Q: The target is the DRBM domain of Ribonuclease 3 from Lactococcus lactis subsp. lactis: DYKTELQEVLQIGGETTISYKILKEEGPAHDRSFVAAVFNNGKELGRGLGKSKKVAEQKAAENAIKGQNH

The starting antibody Fv is: VH: QLQLQESGPGLVKPSETLTLTCTVSGGSLLSIRYIWVWIRQPPGKGLEWIGHIDYNLTTFYNPSLKSRVTVSVDTSKNQFSLKLNSVAATDTALYYCARLFLGRRTAAFDIWGQGTLVTVSS VL: QSALTQPASVSGSPGQSITISCTGTSSDIRSFDYVSWYQQHPGKAPELMIYKVSTRHSGVSDRFSGSKSGNTASLTISGLQAEDEADYYCSSLTRSRTHVFGGGTKLTVL

Here is the predicted structure of the unmutated complex.
């Protein structure tokens, strides 16, 4: 679970306030894609694309950990 | 594969500033998973953590050295550096750079440079 | 001195098992789940052997194992061999988010 791993990694470095936001929704109503971003203390760490908000958030956490932008 | 290489002077005079650079090859410096670390070992003695710098450029230093030490990053060269002011004979040591890997219940120095000997002498 | 205490030396004969201890206090060490162990041969850089208390690093023989009980972590080397003769260090994360090494243990194979 990348969201849990991200939390543990960031907490080694100090006080953390981790938040996720859905930045946009794309595509037709029956086939939507979501872009999520993850922040620590207001600083954006990564973004993810998914077919649900939950999947997009997991992908944002994964990309933050791996240092990738997708 | 990722490698770390220390560079800098082998001899520094007392009261001067020691500057060492660690070049990282085969990987990027800025990742939340990795912290970049300086560690030293005086001759015949144990390992001493000096300080480190994280992805957000936040630094933490050994309290016994904090007043004299600075760690910095140059992302354009993929390097991080140690600056130790006002050196004395007791700063003579083998200096290592290392990578600290972070994960679930994990903080471990998984990659080390070869080390570079710095002698402080007149 | 060091927040992590190790014996200065241990010894064993080929084929025996030995254990190296690493003891801290809950007031200094954030969590003993972060303990890692390093082997250092003369003239060489330290190498990671065990992390997260008991996880072997890639390429490390299963003769090396780690454990903890309370505020003491242990490195056990079974089937002792001449090449195991080295210095061994434990390390952990402190409550102030800095790092500490134990004082080191010199293992002699007799």
């Amino acid at each position: 679970d990348y969201k849990t791993e991200l939390q543990e990694v960031l907490q080694i470095g100090g006080e953390t306030t981790i938040s996720y936001k859905i930045l946009k929704e794309e595509g037709p109503a029956h086939d939507r894609s979501f872009v999520a971003a993850v922040f620590n203390n207001g600083k954006e760490l990564g973004r993810g694309l998914g077919k649900s908000k939950k999947v997009a958030e997991q992908k944002a956490a994964e990309n933050a950990i791996k240092g990738q932008n997708h | 594969q990722l490698q770390l290489q220390e560079s800098g002077p082998g001899l520094v005079k007392p009261s001067e500033t020691l500057t060492l650079t660690c070049t990282v090859s085969g990987g990027s410096l800025l990742s939340i998973r990795y912290i970049w670390v300086w560690i030293r070992q005086p001759p015949g003695k144990g390992l001493e953590w000096i300080g480190h710098i994280d992805y957000n450029l936040t630094t933490f230093y050994n309290p016994s050295l904090k007043s004299r030490v600075t760690v910095s990053v140059d992302t354009s060269k993929n390097q991080f550096s140690l600056k130790l002011n006002s050196v004395a004979a007791t700063d003579t040591a083998l200096y290592y750079c290392a990578r600290l890997f972070l994960g679930r219940r994990t903080a471990a120095f998984d990659i080390w440079g070869q080390g570079t000997l710095v002698t402080v002498s007149s | 001195q060091s927040a992590l205490t190790q014996p200065a030396s241990v010894s064993g004969s080929p084929g025996q098992s030995i254990t190296i201890s690493c003891t801290g206090t809950s007031s200094d060490i954030r969590s003993f789940d972060y303990v890692s162990w390093y082997q250092q041969h003369p003239g060489k850089a330290p190498e990671l052997m065990i992390y997260k208390v008991s996880t072997r690093h890639s390429g490390v023989s299963d003769r090396f194992s780690g454990s903890k009980s309370g505020n003491t972590a242990s490195l056990t080397i079974s089937g002792l061999q001449a090449e195991d003769e080295a210095d061994y260090y434990c390390s952990s994360l402190t409550r102030s988010r800095t790092h500490v090494f134990g004082g080191g243990t010199k293992l002699t194979v007799l």

A: All structures and binding outcomes here are computational estimates, and none has been measured.

Q: I'll number each chain sequentially, marking antibody residues HC (heavy) or LC (light) and leaving target residues unmarked. Does HC Y55R with LC L93D reduce binding?

A: Yes, predicted binding falls sharply. In the starting design, HC Tyr55 rests against the target's Leu10 and Leu45, and LC Leu93 against Ile12. The variant cannot be placed reliably, so its contacts are unknown. Both changes bring charge to hydrophobic surfaces, which probably offer little in return for the water it must shed.

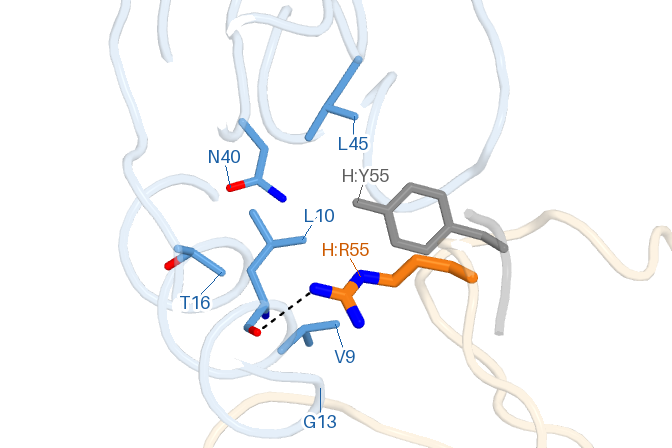
HC Y55R near Leu10, Asn40 and Leu45, with the old side chain gray, the new one orange and target residues blue. The close-ups each come from a single predicted structure, whose polar contacts are dashed; a bond that most other predictions lack is treated as absent in the text.

Q: Suppose I introduce HC S31N and HC L102D. What happens?

A: Modelled binding drops steeply, leaving no dependable pose. HC Ser31 only grazes Ile65, whereas HC Leu102, in CDR-H3, sits against Val9 and Ile12 on a target helix. A carboxylate facing those nonpolar residues is the likelier problem, though the pairing prevents a firm attribution.

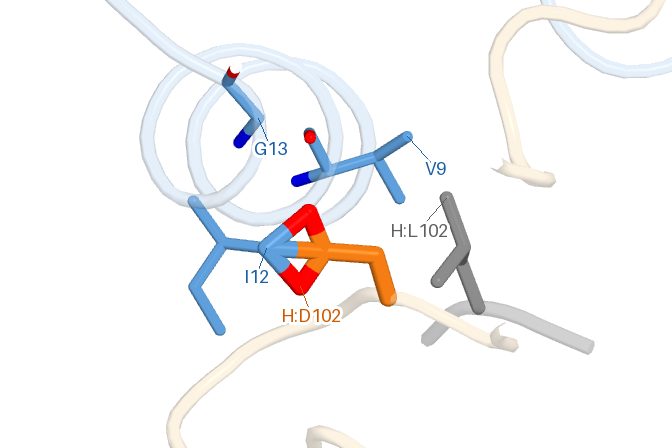
HC L102D beside the target's Val9, Ile12 and Gly13.

Q: Is HC S31V with HC R33H expected to increase affinity?

A: No, a large decrease is expected. HC Arg33, in CDR-H1, forms a salt bridge with Glu5, while HC Ser31 is peripheral. The new arrangement is uncertain, but histidine, being shorter and mostly neutral, would struggle to keep that bridge.

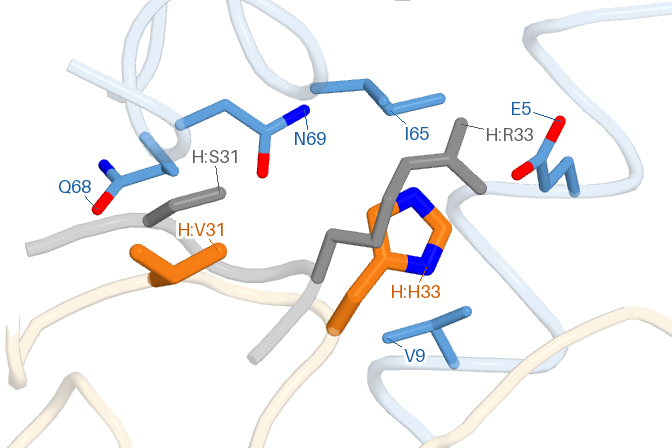
HC R33H and HC S31V with the target's Glu5, Val9 and Ile65.

Q: Does LC L93W with LC R97N reduce binding?

A: Yes, the predicted loss is large. Both original side chains lie against Ile12, and LC Arg97 also meets Gly14. No trustworthy pose emerges for the variant. Tryptophan may crowd Ile12, and asparagine lacks arginine's reach.

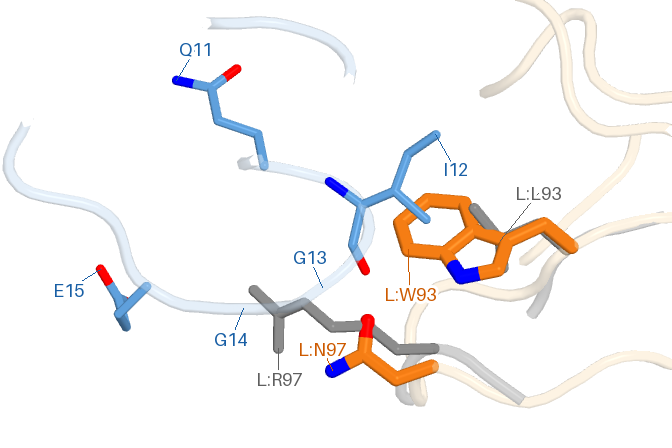
LC L93W and LC R97N laid onto the earlier design's pose, near Ile12 and Gly14.

Q: What happens with HC I32V and LC R97G?

A: Predicted binding stays about level, and the start remains the incumbent. HC Ile32 contacts Leu6 and Ala64, while valine meets Val9, Leu10 and Leu45 instead. LC Gly97 loses the Gly14 contact and only brushes Ile12. Either both changes are tolerated, or the new hydrophobic packing offsets the missing arginine.

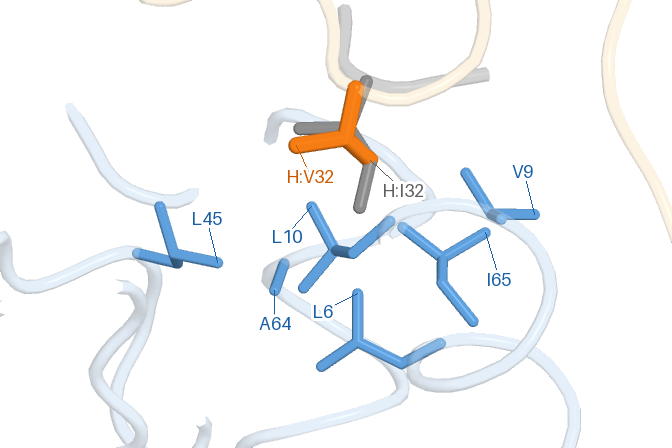
HC I32V among the target's Leu6, Val9, Leu10, Leu45 and Ala64.

Q: Should HC L102I with HC R104T raise affinity?

A: No, a decrease is expected. HC Arg104 hydrogen-bonds to the Asp1 backbone and lies along Thr4, Glu5 and Glu8, a span threonine probably cannot cover. Isoleucine branches closer to the backbone than HC Leu102 and may fit Val9 and Ile12 less well. Without a reliable pose, both explanations are tentative.

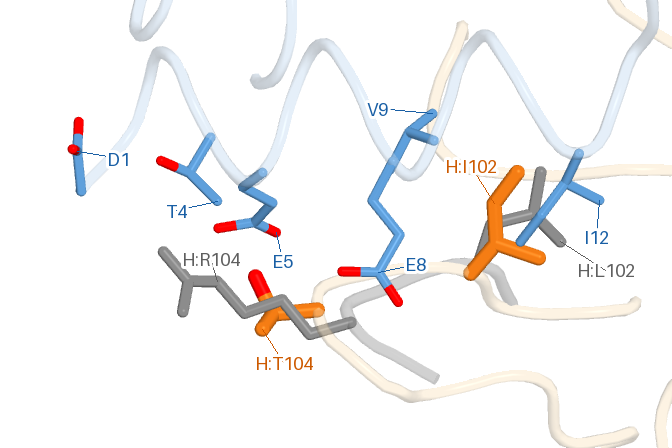
HC R104T and HC L102I with the target's Asp1, Glu5, Glu8, Val9 and Ile12.

Q: Do HC R33S and HC R104I weaken binding?

A: Yes, computed binding is far weaker, and the new contacts are unresolved. Neither replacement can reproduce its arginine's polar interaction, the Glu5 salt bridge or the Asp1 hydrogen bond. Removing two positive charges beside Glu5 and Glu8 plausibly hurts.

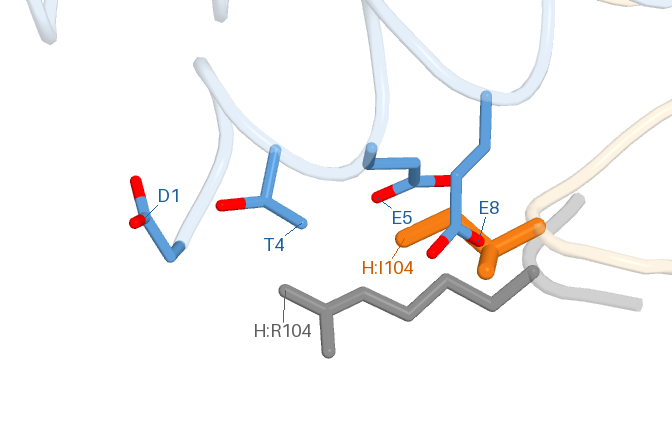
HC R104I laid onto the earlier design's pose, beside Asp1, Thr4, Glu5 and Glu8.

Q: If I introduce HC Y55W and HC L102F, what happens?

A: Predicted binding decreases greatly. HC Tyr55 covers Leu10 and Leu45, and HC Leu102 covers Val9 and Ile12. Their replacements yield no convincing pose despite being hydrophobic, which suggests that at least one site cannot take the extra bulk.

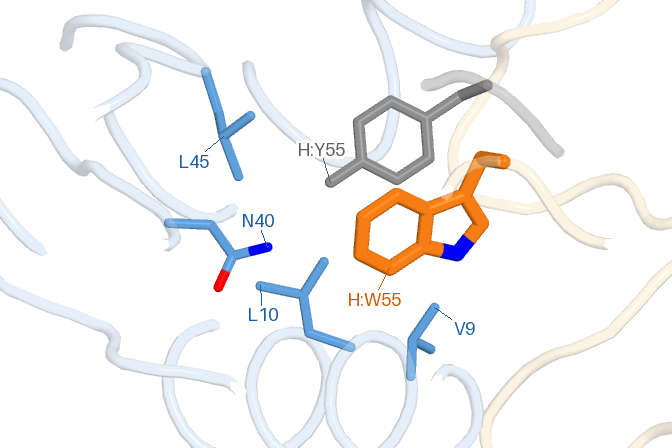
HC Y55W near the target's Val9, Leu10, Asn40 and Leu45.

Q: Is HC I32R with HC L102I expected to increase affinity?

A: No, a steep decrease is expected, with no settled binding mode. Arginine brings charge to where HC Ile32 meets the nonpolar Leu6 and Ala64. HC L102I may also disturb the fit against Val9 and Ile12, but it never appears alone.

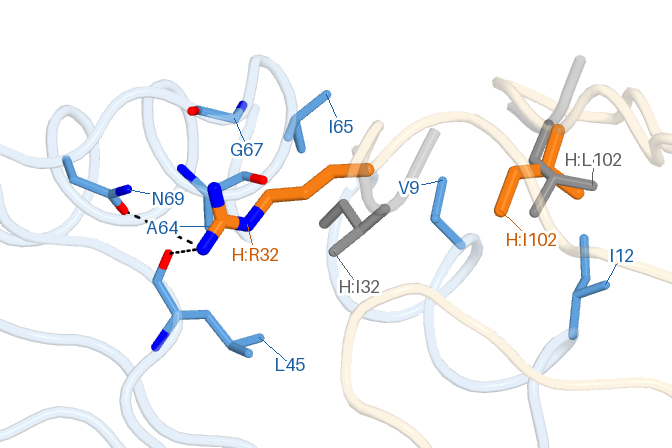
HC I32R and HC L102I with the target's Val9, Ile12, Leu45 and Ala64.

Q: Does HC D54Y with HC T106L reduce binding?

A: No, predicted binding increases, and this variant becomes the incumbent. HC Asp54, in CDR-H2, has no consistent target contact, but tyrosine settles against Gly13, and HC Phe60 gains contact with Gly14. Glycine leaves the backbone exposed, which may suit a flat ring. HC position 106 only skims Ile12 before and after, so the contacts point toward the tyrosine without isolating it.

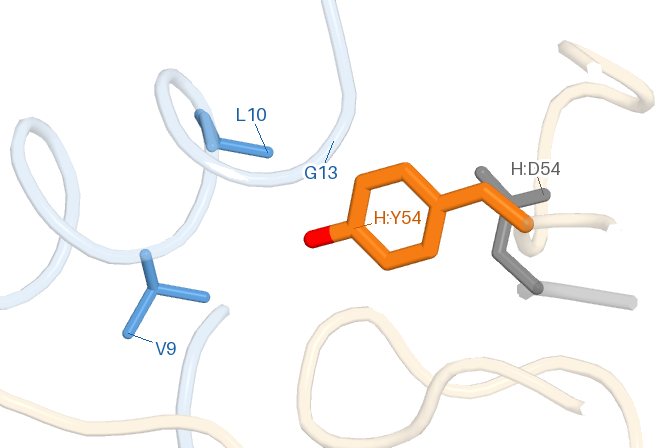
HC D54Y beside the target's Val9, Leu10 and Gly13.

Q: Suppose I add HC L30M and HC R104I. What happens?

A: Modelled binding increases, and both changes carry forward. Neither residue at HC position 30 engages the target steadily. In the incumbent, HC Arg104 lies against Glu5 and Glu8 and forms a salt bridge with Glu8. Isoleucine keeps the packing without the bridge, so the contacts don't explain the gain. The earlier loss with HC R104I may therefore owe more to HC R33S, although the background also differs.

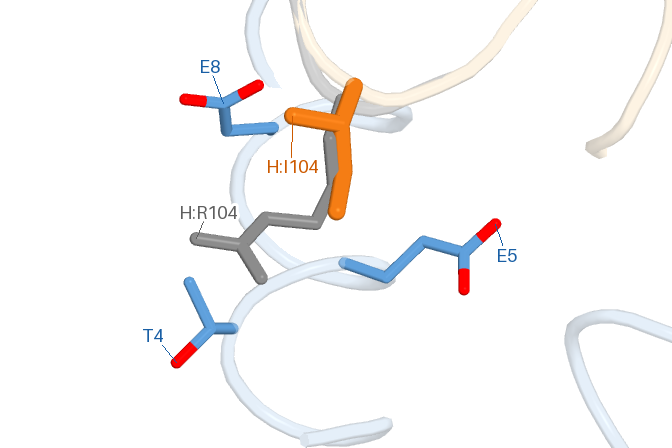
HC R104I alongside the target's Thr4, Glu5 and Glu8.

Q: Is higher affinity expected from HC Y55L with LC Y34M?

A: No, it is expected to decrease. HC Tyr55 by now hydrogen-bonds to Asn40 as well as covering Leu10 and Leu45. Leucine, with neither ring nor hydroxyl, merely grazes Leu10, and HC Ile32 loses its own Leu10 contact. LC Met34 preserves the tyrosine's contact with Ile12, making the HC change the likelier cause.

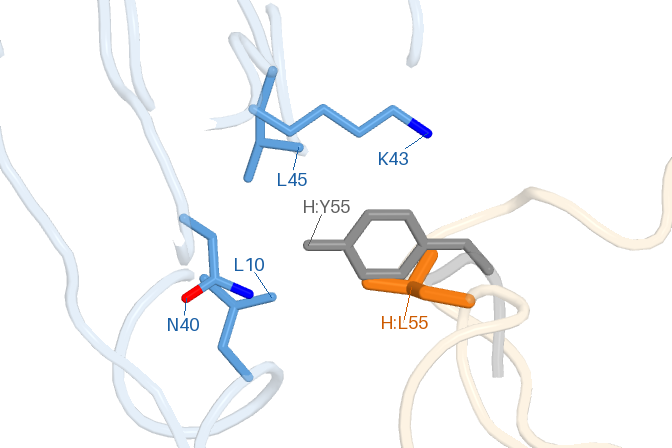
HC Y55L with the target's Leu10, Asn40, Lys43 and Leu45.

Q: Does HC N56H with LC R97L reduce binding?

A: Yes, predicted binding is much weaker. In the incumbent, LC Arg97 hydrogen-bonds to the Gln11 backbone, touches Gly14 and forms a salt bridge with Glu15. Leucine only leans on Gln11. HC Asn56 brushes Asn40 and Asn41, whereas histidine meets Lys43 and Leu45. Other HC contacts appear along Ile12 to Gly14, suggesting a shifted fit that fails to repay the lost polar interactions.

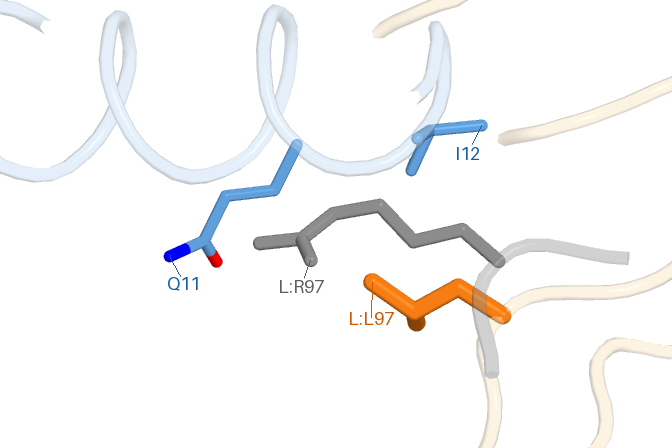
LC R97L near Gln11 and Ile12, with the old binder laid onto the new pose.

Q: What happens if I introduce HC S31L and HC I35Q?

A: Computed binding improves, giving a new incumbent. HC Ser31 has no steady contact at this stage, and leucine just reaches Gly67. HC position 35 stays at the fringe of Ile12 and Gly13. The benefit may be indirect: HC Ile32 trades Ile65 for Leu6, while LC Arg97 gains contact with Ile12 and a hydrogen bond to the Gly14 backbone.

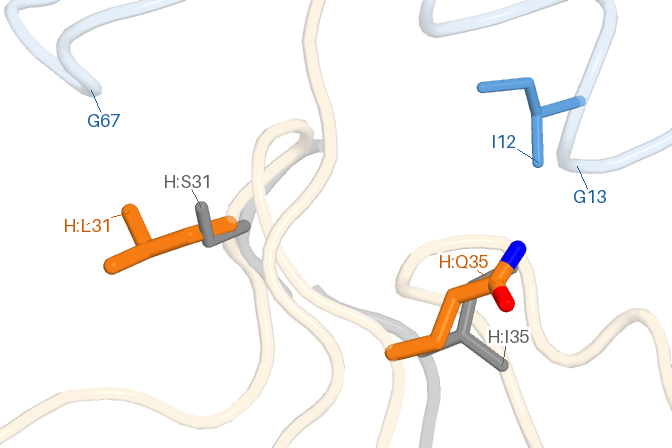
HC I35Q and HC S31L with the target's Ile12, Gly13 and Gly67.

Q: Is HC R33Y with LC R97Q expected to increase affinity?

A: No, a large decrease is expected, and the variant's placement is uncertain. Tyrosine cannot replace the salt bridge from HC Arg33 to Glu5. Glutamine can donate hydrogen bonds, but may be too short to reach the Gln11 and Gly14 backbones as LC Arg97 does.

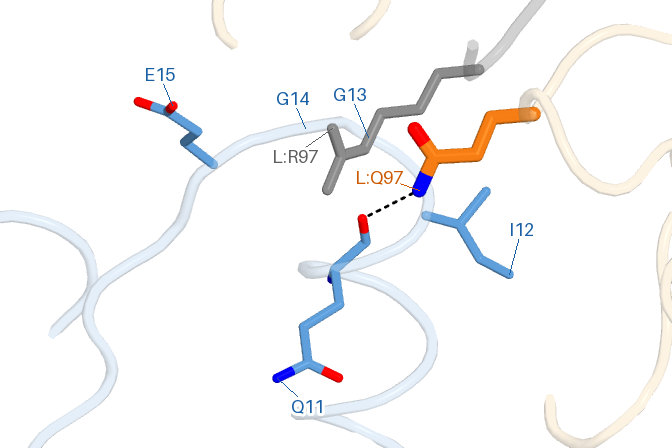
LC R97Q beside the target's Gln11, Ile12, Gly14 and Glu15.

Q: Which design comes out best overall?

A: The one carrying HC L30M, S31L, I35Q, D54Y, R104I and T106L, with the LC unchanged. It has a confidently modelled interface and is predicted to bind far better than the start: VH: QLQLQESGPGLVKPSETLTLTCTVSGGSLMLIRYQWVWIRQPPGKGLEWIGHIYYNLTTFYNPSLKSRVTVSVDTSKNQFSLKLNSVAATDTALYYCARLFLGIRLAAFDIWGQGTLVTVSS VL: QSALTQPASVSGSPGQSITISCTGTSSDIRSFDYVSWYQQHPGKAPELMIYKVSTRHSGVSDRFSGSKSGNTASLTISGLQAEDEADYYCSSLTRSRTHVFGGGTKLTVL

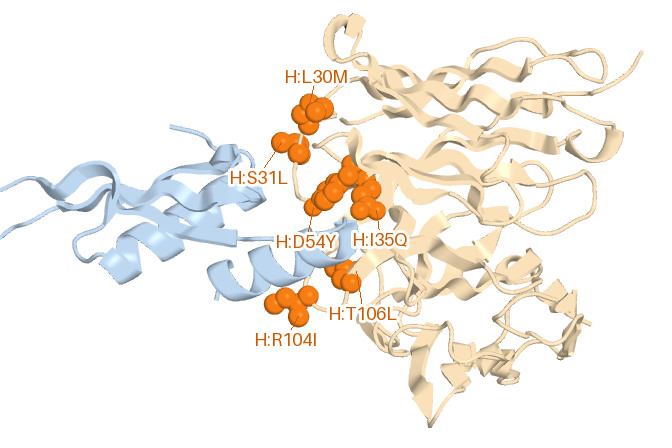
The whole final complex, with the target pale blue, the binder pale orange and side chains that differ from the start as orange spheres.

Q: What does this target want from a binder?

A: The predictions favor closely fitting hydrophobic side chains along the helix running from Glu5 to Gly13. HC Leu102 covers Val9 and joins LC Tyr34 and LC Leu93 around Ile12. A compact aliphatic residue at HC position 32 suits the patch of Leu6, Leu10, Leu45 and Ala64. HC Tyr55 offers a ring to Leu10 and Leu45 and a hydrogen bond to Asn40, while the aromatic HC Tyr54 and HC Phe60 cover Gly13 and Gly14.

Around that core, they favor HC Arg33 pairing with Glu5 and LC Arg97 bonding to the Gln11 and Gly14 backbones, although one early variant holds level with glycine at LC position 97. HC position 104 can meet Glu5 and Glu8 with an uncharged isoleucine.

They disfavor charge or extra bulk in the hydrophobic core, and replacing HC Arg33, HC Tyr55 or HC Leu102. Because every variant pairs two changes, each single-position preference remains an inference.